The starting design is a 125-residue nanobody that sits against a DUF4911 domain-containing protein from unclassified Caudoviricetes.

Target sequence: MLEFKIKCVRGRRMYKLFSFLREVLYGRGVISSTVIDWELGEITLSIFAPGEEETLTEEIKQYCEQHSSLTFLS

Starting nanobody: QVQLVESGGGSVQAGGSLRLSCAASGSTSSIISYGWFRQAPGKEREGVAALGPSTGRPYYADSVKGRFTVSLDNAKNTVYLQMNSLKPEDTALYYCAAFVARRVGGGSLYSDIYWGQGTQVTVSA

Predicted starting complex, target first:
Amino acid sequence: MLEFKIKCVRGRRMYKLFSFLREVLYGRGVISSTVIDWELGEITLSIFAPGEEETLTEEIKQYCEQHSSLTFLS
Amino acid sequence: QVQLVESGGGSVQAGGSLRLSCAASGSTSSIISYGWFRQAPGKEREGVAALGPSTGRPYYADSVKGRFTVSLDNAKNTVYLQMNSLKPEDTALYYCAAFVARRVGGGSLYSDIYWGQGTQVTVSA
């Protein structure tokens, strides 16, 4: 089980981030928890997918790196 | 709220098999899915197997792939872990976990985790 945060500084990017996360997590049947701090623009994400957590985390990190408004935090 | 009772643990020789059961009761309609964890003495608790919400897609730690099978009987709110080809390294206290959504039908998002008290599995060489 892994927990990490994503900082997002733009509201429209937040919506796109949620669409991406929904596809990657819900669409693949991944047990996850998402907590949003709207004032800080931070998303705390917890995932549970034995054998695939590192791969999923790397995919999400790579998505964040492709967008300057997103910062992957550990 | 949610109660989990594990059973099926015990002692077995290497190469043997055990089937663990985890019966859920209480507010079971709020459970989005289940997982199995284990903790060996002096080690951190690790995820072993999970069922994906909605799809029922199974997930397995690399150390148990091909040997362990997770399954769910939805009618009984009971999740199982079939453990085959057991090794001494599988010796641990095994826990069932239920992942619970604040709102029924909340998809794959959980807000709480409920734990059983665990069942001991001991595998001798």

All structures and binding effects described here are inferred by computation, not observed in experiments. Numbering is sequential along each chain, and residues belong to the nanobody unless marked as the target's.

In CDR3, Ser108 and Tyr110 form main-chain hydrogen bonds with a target strand at Ser32. In CDR2, Tyr59 reaches between the target's Gly29 and Pro50 loops, while Arg57 forms a salt bridge with target Glu52. Framework Tyr60 pairs its backbone with target Pro50 and Gly51, and Phe37, Ala50 and Phe99 gather around target Phe48. Each round applies several swaps to the best design so far, called the reference.

Round 1 makes Pro53Asn/Tyr59Val/Leu109Val, a variant to drop, as it is predicted to bind far worse. In the reference, Tyr59 hydrogen-bonds to the backbone of target Arg28 and Gly29, Pro53 covers target Gly29 through Ile31, and Leu109 meets target Ser33. Valine has neither the reach nor the hydroxyl of tyrosine, a plausible cost, although the variant cannot be placed reliably on the target.

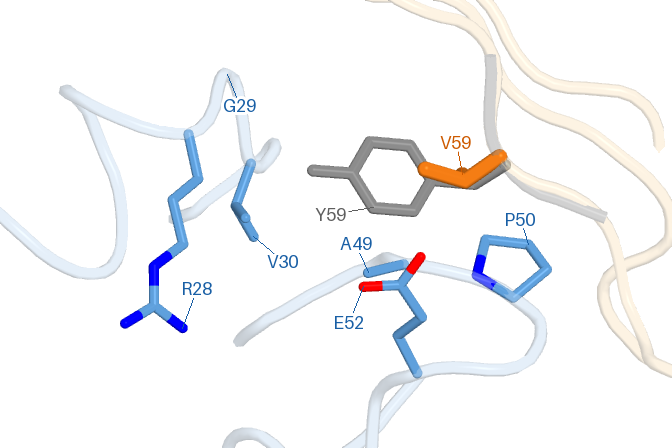
Tyr59Val laid onto the earlier pose near target Arg28, Gly29 and Pro50, with the old side chain gray, the new one orange and target residues blue. Dashes in these pictures mark polar contacts in a single prediction; some don't hold up in repeat predictions, and the text doesn't count them.

Round 2 makes Ala50Ile/Tyr59Ile/Ser108Val, and the modelled interface is much less stable. No dependable pose emerges, so only the old contacts offer clues. Ala50 fits against target Phe48 and Pro50, where a branched isoleucine may lack room, and position 59 again loses its ring and hydroxyl.

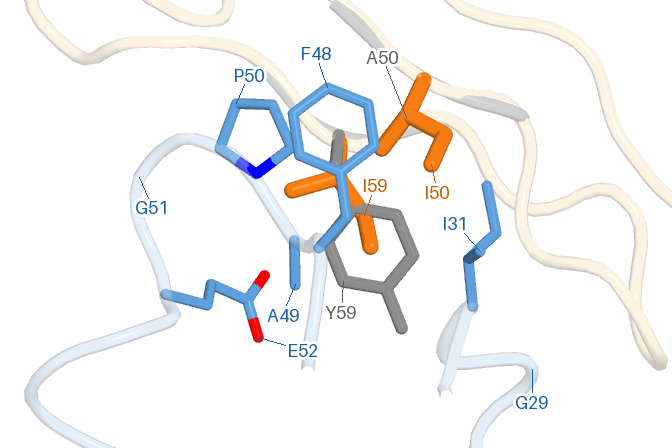
Tyr59Ile and Ala50Ile overlaid on the earlier pose, beside target Phe48 and Pro50.

In round 3, Gly52Arg/Tyr59Arg/Ser108Pro, the predicted interaction loses much of its strength against the reference. The new contacts are uncertain. Proline has no amide hydrogen and could disturb the backbone pairing of position 108 with target Ser32, while the arginines bring bulk and charge close to target Gly29.

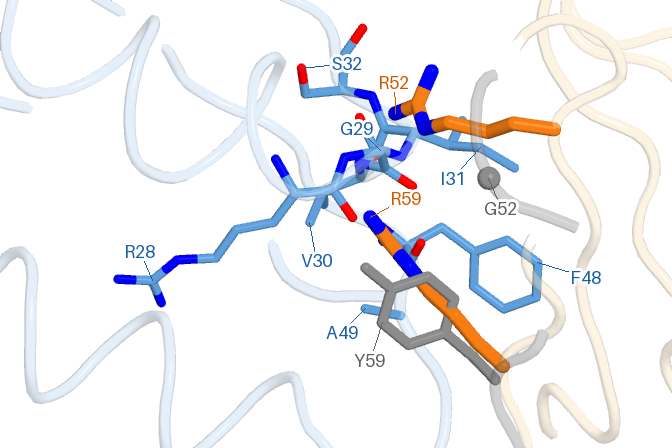
Tyr59Arg and Gly52Arg on the earlier pose, with target Arg28 through Ser32.

Round 4 tests Ser33Lys/Tyr59Phe/Ser108Thr, and predicted binding is severely impaired. Phenylalanine keeps the ring at 59 but lacks the hydroxyl that bonds to the target backbone. With no trustworthy pose, that loss cannot be separated from the effect of a long, charged lysine beside target Ile31 or of threonine at 108.

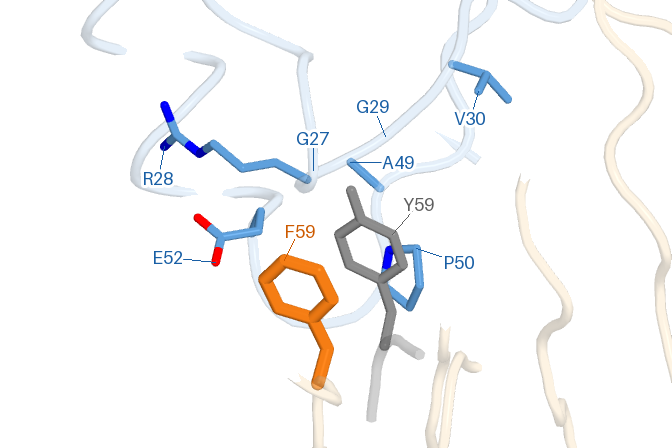
Tyr59Phe among target Arg28, Gly29, Pro50 and Glu52.

Round 5 gives the Ala50Val/Arg57Tyr/Ser108Arg form, which is expected to perform far worse than the reference. Its placement is unresolved, but tyrosine cannot keep the salt bridge from Arg57 to target Glu52. Valine may also crowd target Phe48, and arginine is much larger than the serine that lay against target Tyr26.

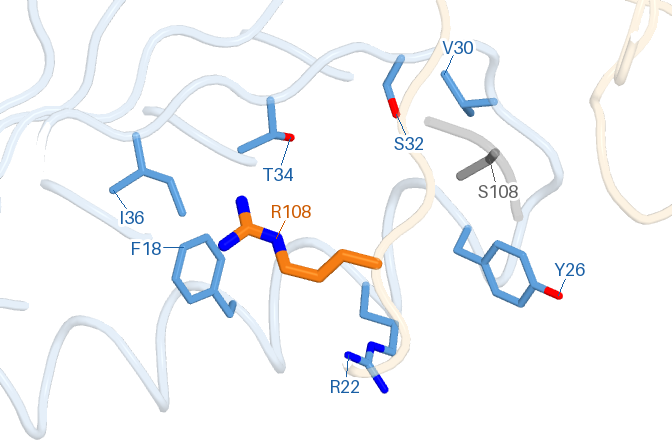
Ser108Arg superposed on the earlier pose, near target Arg22, Tyr26 and Ser32.

Round 6 makes Tyr34Leu/Phe99Leu/Tyr110Phe, which is dropped for far weaker predicted binding. Phe99 spans target Met1, Ile31 and Phe48, and Tyr110 lies along target Ile31 through Ser33, whereas Tyr34 only grazes target Ile31. Leucine at 99 may cover the hydrophobic patch less fully, though no reliable structure confirms this.

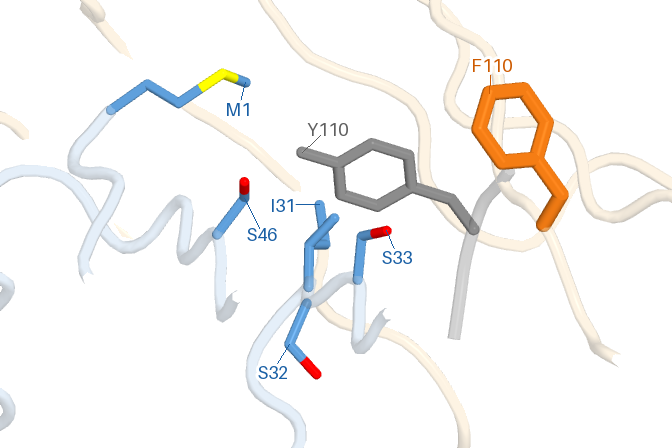
Tyr110Phe on the earlier pose, alongside target Ile31, Ser32 and Ser33.

After the swaps of round 7, Pro53Val/Ser54Arg/Tyr110Lys, the interface is predicted to be less stable. Lys110 touches target Ser33 and Val35 but gives up the backbone hydrogen bonds of Tyr110, and Val53 finds no lasting contact. Arg54 gains hydrogen bonds to target Tyr26, and CDR3 forms others with target Thr34, Ile36 and Trp38. The loop appears to shift along the strand, and the new bonds seem not to repay the losses.

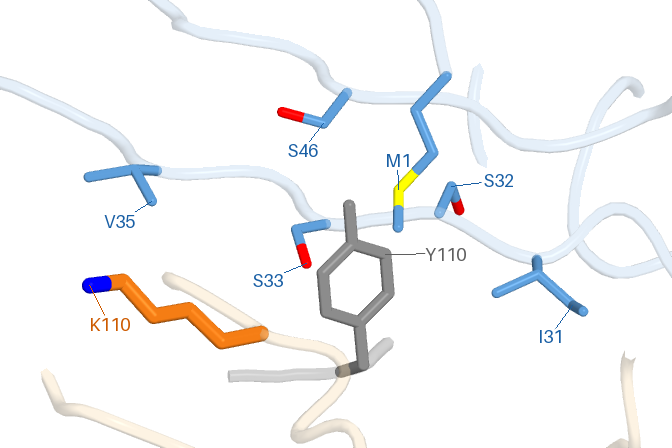
Tyr110Lys with target Ile31, Ser32, Ser33 and Val35.

In round 8, Gly52Thr/Tyr59Met/Ser108Ala, the computed interaction is far weaker than that of the reference. Thr52 gains a hydrogen bond to the backbone of target Gly29, and Ala108 keeps the pairing with target Ser32. Met59 still rests on the target's Pro50 loop but loses the tyrosine's hydrogen bonds, and Pro53 loses its packing. A flexible hydrophobic chain may be an incomplete substitute at 59.

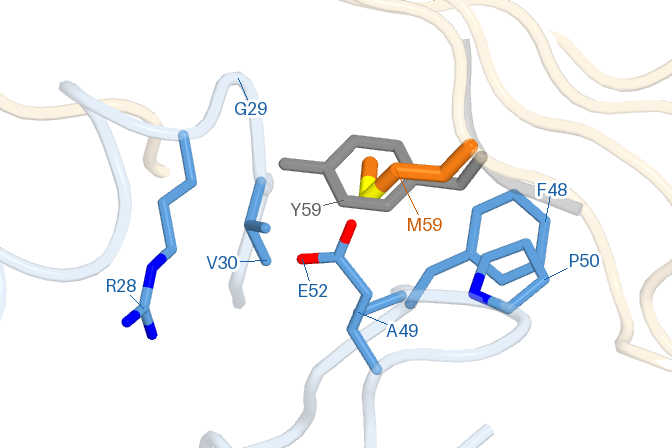
Tyr59Met beside target Val30, Ala49, Pro50 and Glu52.

Round 9 tests Arg57Lys/Tyr59Val/Gly107Lys, and modelled binding is greatly impaired. Lysine at 57 preserves the charge facing target Glu52, but valine again removes the ring that bridges the target loops. Without a credible pose, the part played by Lys107 near target Tyr26 is unknown.

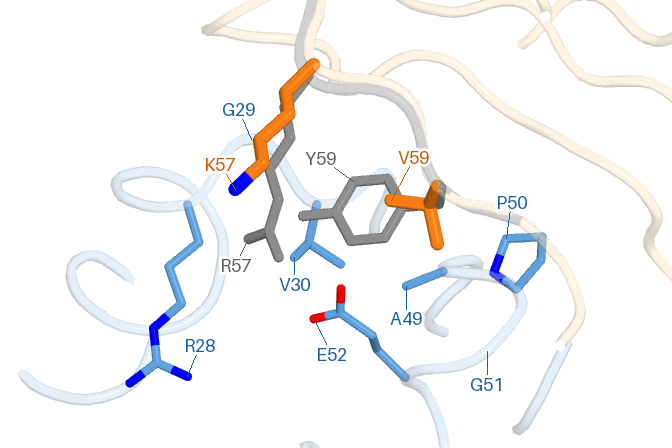
Tyr59Val and Arg57Lys overlaid on the earlier pose, near target Pro50 and Glu52.

Round 10 gives the Gly107Tyr/Ser108Ile/Tyr110Gly form, predicted to perform far worse than the reference. Glycine removes the side chain lying along target Ile31 through Ser33, and its flexibility may loosen the backbone pairing there. The variant has no well-defined placement, so little can be learned about the other two swaps.

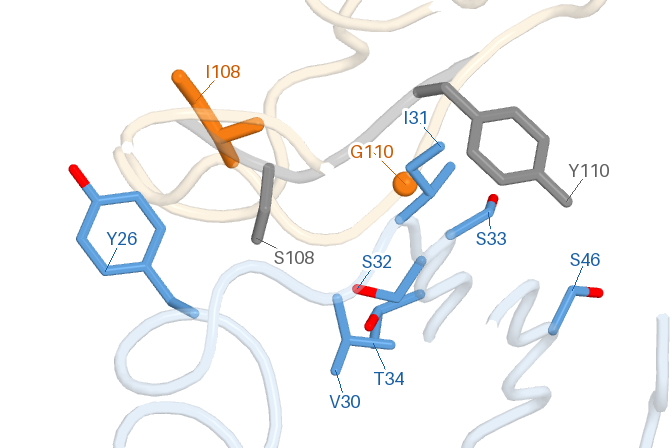
Tyr110Gly and Ser108Ile on the earlier pose, with target Tyr26 and Ile31 through Ser33.

Round 11 makes Ser54Arg/Gly107Tyr/Leu109Thr, a keeper that is predicted to bind better and becomes the reference. Ser54 and Gly107 only brushed target Tyr26. Now Arg54 lies against that residue and hydrogen-bonds to its backbone, while Tyr107 covers target Arg22 and Tyr26. Thr109 trades leucine's packing against target Ser33 for hydrogen bonds to the backbone of target Ser32 and Thr34. Together, the swaps plausibly help by reaching the target helix with larger side chains and offering a hydroxyl to the strand.

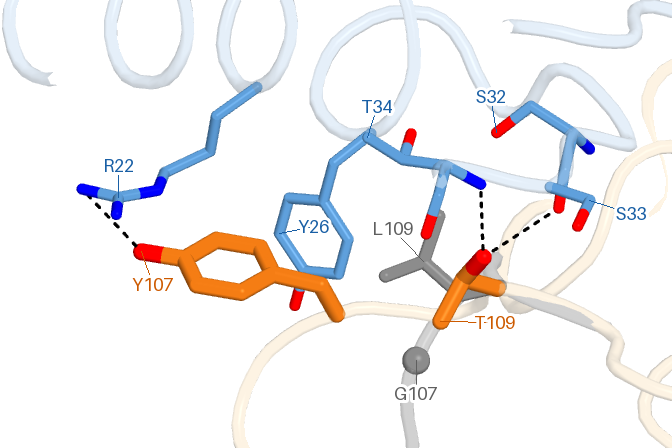
Leu109Thr and Gly107Tyr with target Arg22, Tyr26 and Ser32 through Thr34.

Round 12 adds Tyr34Arg/Gly52Ser/Tyr59Leu to this reference, and the modelled interface is much less stable. Leucine cannot reproduce the bonds from Tyr59 to target Arg28 and Gly29, and arginine puts a charge near hydrophobic target Ile31. Either could matter, but the variant's position is too uncertain to tell.

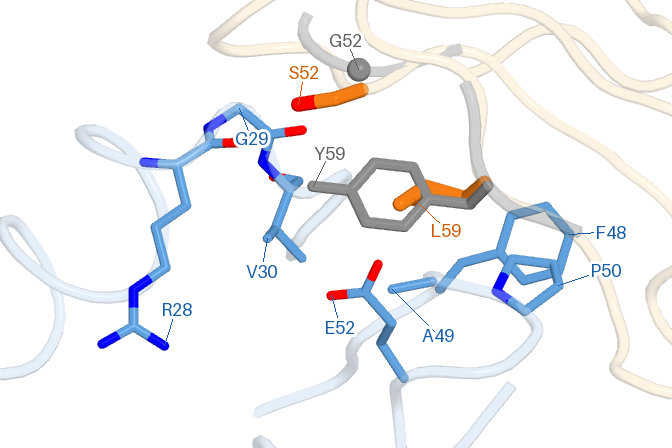
Tyr59Leu and Gly52Ser superposed on the earlier pose, near target Arg28, Gly29 and Pro50.

In round 13, Thr55Val/Ser108Val/Thr109Ile, the predicted interaction loses a great deal of strength. Each swap replaces a hydroxyl-bearing side chain with a hydrocarbon. Ile109 loses the threonine's bonds to the target strand, and Val55 makes no stable contact. The bonds from Arg54 to the backbone of target Tyr26, Tyr59 to target Gly29 and Tyr110 to target Ser32 also disappear. New packing, by Val108 against target Tyr26 and Tyr107 against target Phe18, apparently cannot compensate.

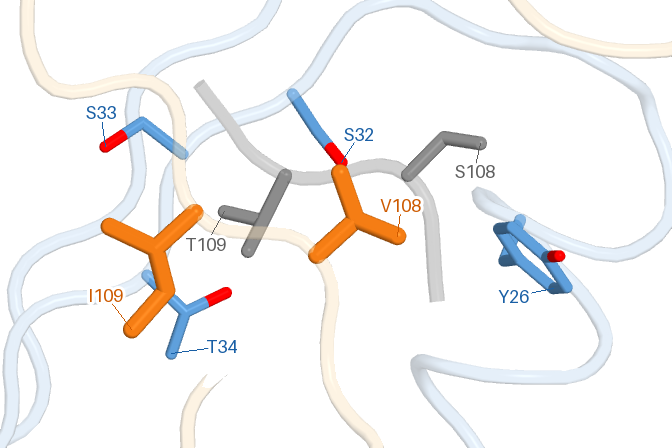
Thr109Ile and Ser108Val beside target Tyr26 and Ser32 through Thr34.

Round 14 tests Leu51Tyr/Ser108Tyr/Ile113Thr, and computed binding is severely impaired. Leu51 and Ser108 only skim the target in the reference, but that need not mean there is room for aromatic rings. Threonine also offers less hydrophobic surface to target Met1 than Ile113 does. No convincing pose is available to distinguish these explanations.

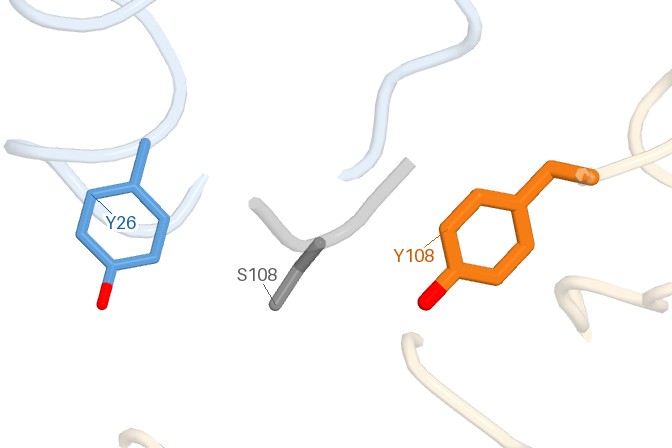
Ser108Tyr on the earlier pose, next to target Tyr26.

Round 15 gives the Ser33Gly/Gly52Asn/Ser108Ile form, which is predicted to perform better than the reference and replaces it. Asn52 rests against target Gly29 and hydrogen-bonds to its backbone, where glycine hardly reached. Gly33 has less contact with target Ile31 than serine had, and Ile108 only grazes target Tyr26, so their own contacts do not explain the gain. Elsewhere, Val104 and Tyr107 engage target Thr34, and the Gly106 backbone bonds to target Arg22. This suggests that CDR3 settles more favorably, even as Pro53 in CDR2 loses its packing.

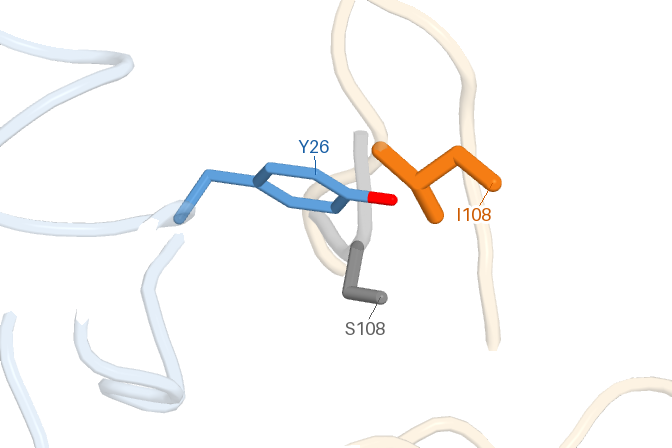
Ser108Ile next to target Tyr26.

Round 16 makes Ala50Leu/Arg54Gln/Thr55Ile, a variant to drop, with far worse predicted binding. Its geometry is unresolved. Leucine may overfill the space by target Phe48 and Pro50, glutamine may fall short of the arginine's bonds to target Tyr26, and isoleucine enlarges a residue that now rests on target Gly29.

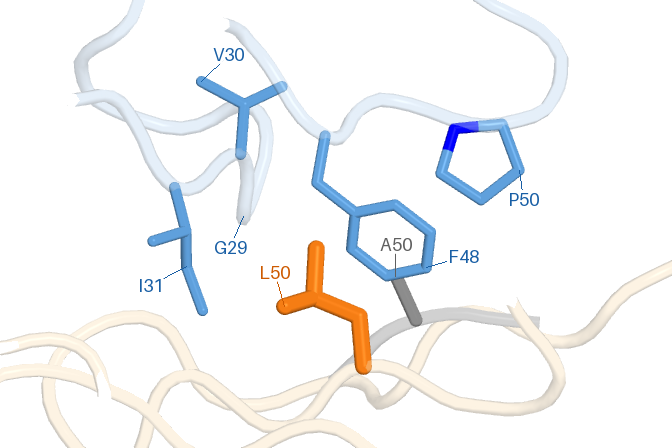
Ala50Leu with target Ile31, Phe48 and Pro50.

After the swaps of round 17, Gly35Tyr/Asn52Ser/Phe99Met, the interface is expected to be much less stable. With no reliable placement, the causes remain conjecture. Tyrosine adds a ring near target Phe48 where there was no side chain, methionine removes the aromatic face on that same patch, and serine may be too short to bond to target Gly29.

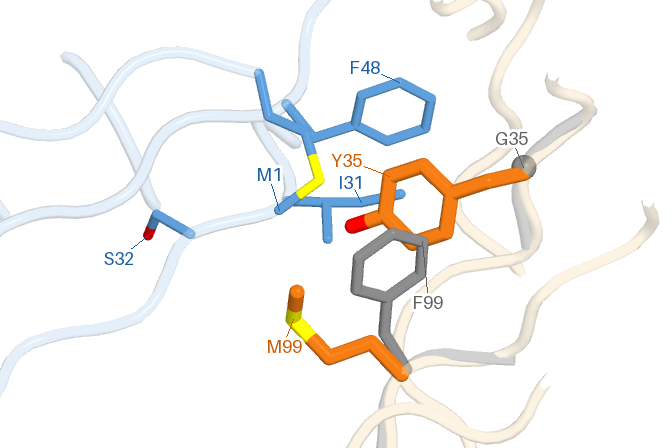
Phe99Met and Gly35Tyr overlaid on the earlier pose, near target Met1, Ile31 and Phe48.

In round 18, Ala50Val/Tyr59His/Val104Ile, the modelled interaction falls far below the reference in strength. The new contacts cannot be assigned. Histidine is aromatic and polar but shorter than tyrosine, so it may miss the backbone of target Arg28. The other swaps add bulk where Ala50 already meets target Phe48 and Val104 meets target Thr34 and Ile36.

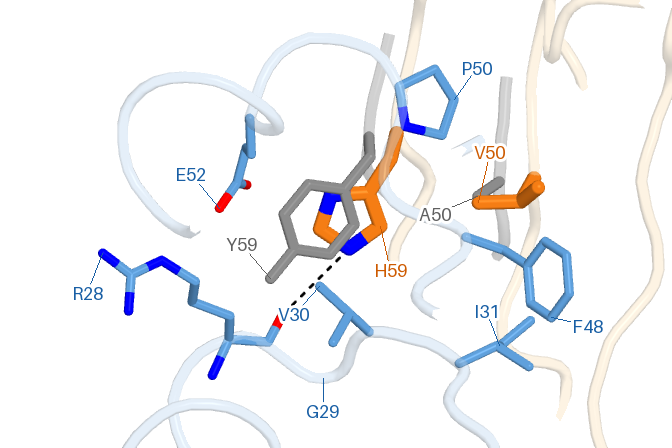
Tyr59His and Ala50Val among target Arg28, Phe48, Pro50 and Glu52.

The best design is the reference from round 15. It carries Ser33Gly/Gly52Asn/Ser54Arg/Gly107Tyr/Ser108Ile/Leu109Thr, has a confidently modelled interface, and is predicted to bind far better than the start.

Final nanobody: QVQLVESGGGSVQAGGSLRLSCAASGSTSSIIGYGWFRQAPGKEREGVAALNPRTGRPYYADSVKGRFTVSLDNAKNTVYLQMNSLKPEDTALYYCAAFVARRVGGYITYSDIYWGQGTQVTVSA

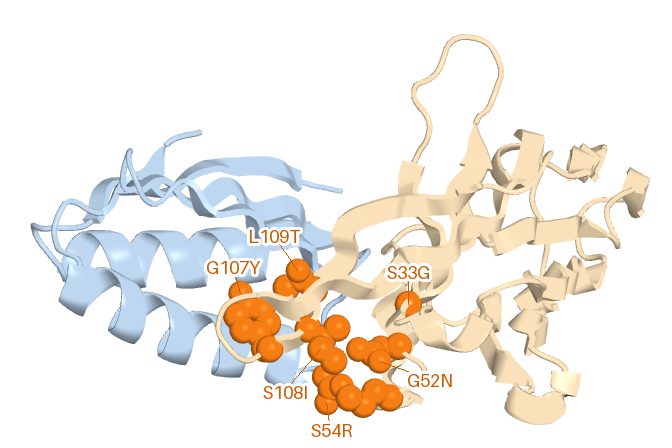
The whole final complex, with the target pale blue, the nanobody pale orange and side chains that differ from the start as orange spheres.

For this target, the predictions favor aromatic anchors: Tyr59 between the target loops, Phe99 on target Met1, Ile31 and Phe48, and Tyr110 along the strand, supported by Phe37 and the Tyr60 backbone. Around them, they favor side chains that can both pack and hydrogen-bond: Asn52 at target Gly29, Arg54 and Tyr107 at target Tyr26, and the compact Thr109, which ends up lying against target Ser32 and Ser33.

They disfavor enlarging Ala50, replacing Tyr59, Phe99 or Tyr110 even with similar residues, and exchanging hydrogen bonds to the target backbone for hydrophobic contact. Because every swap comes with others, these preferences rest on combinations, and none is established for a single position alone.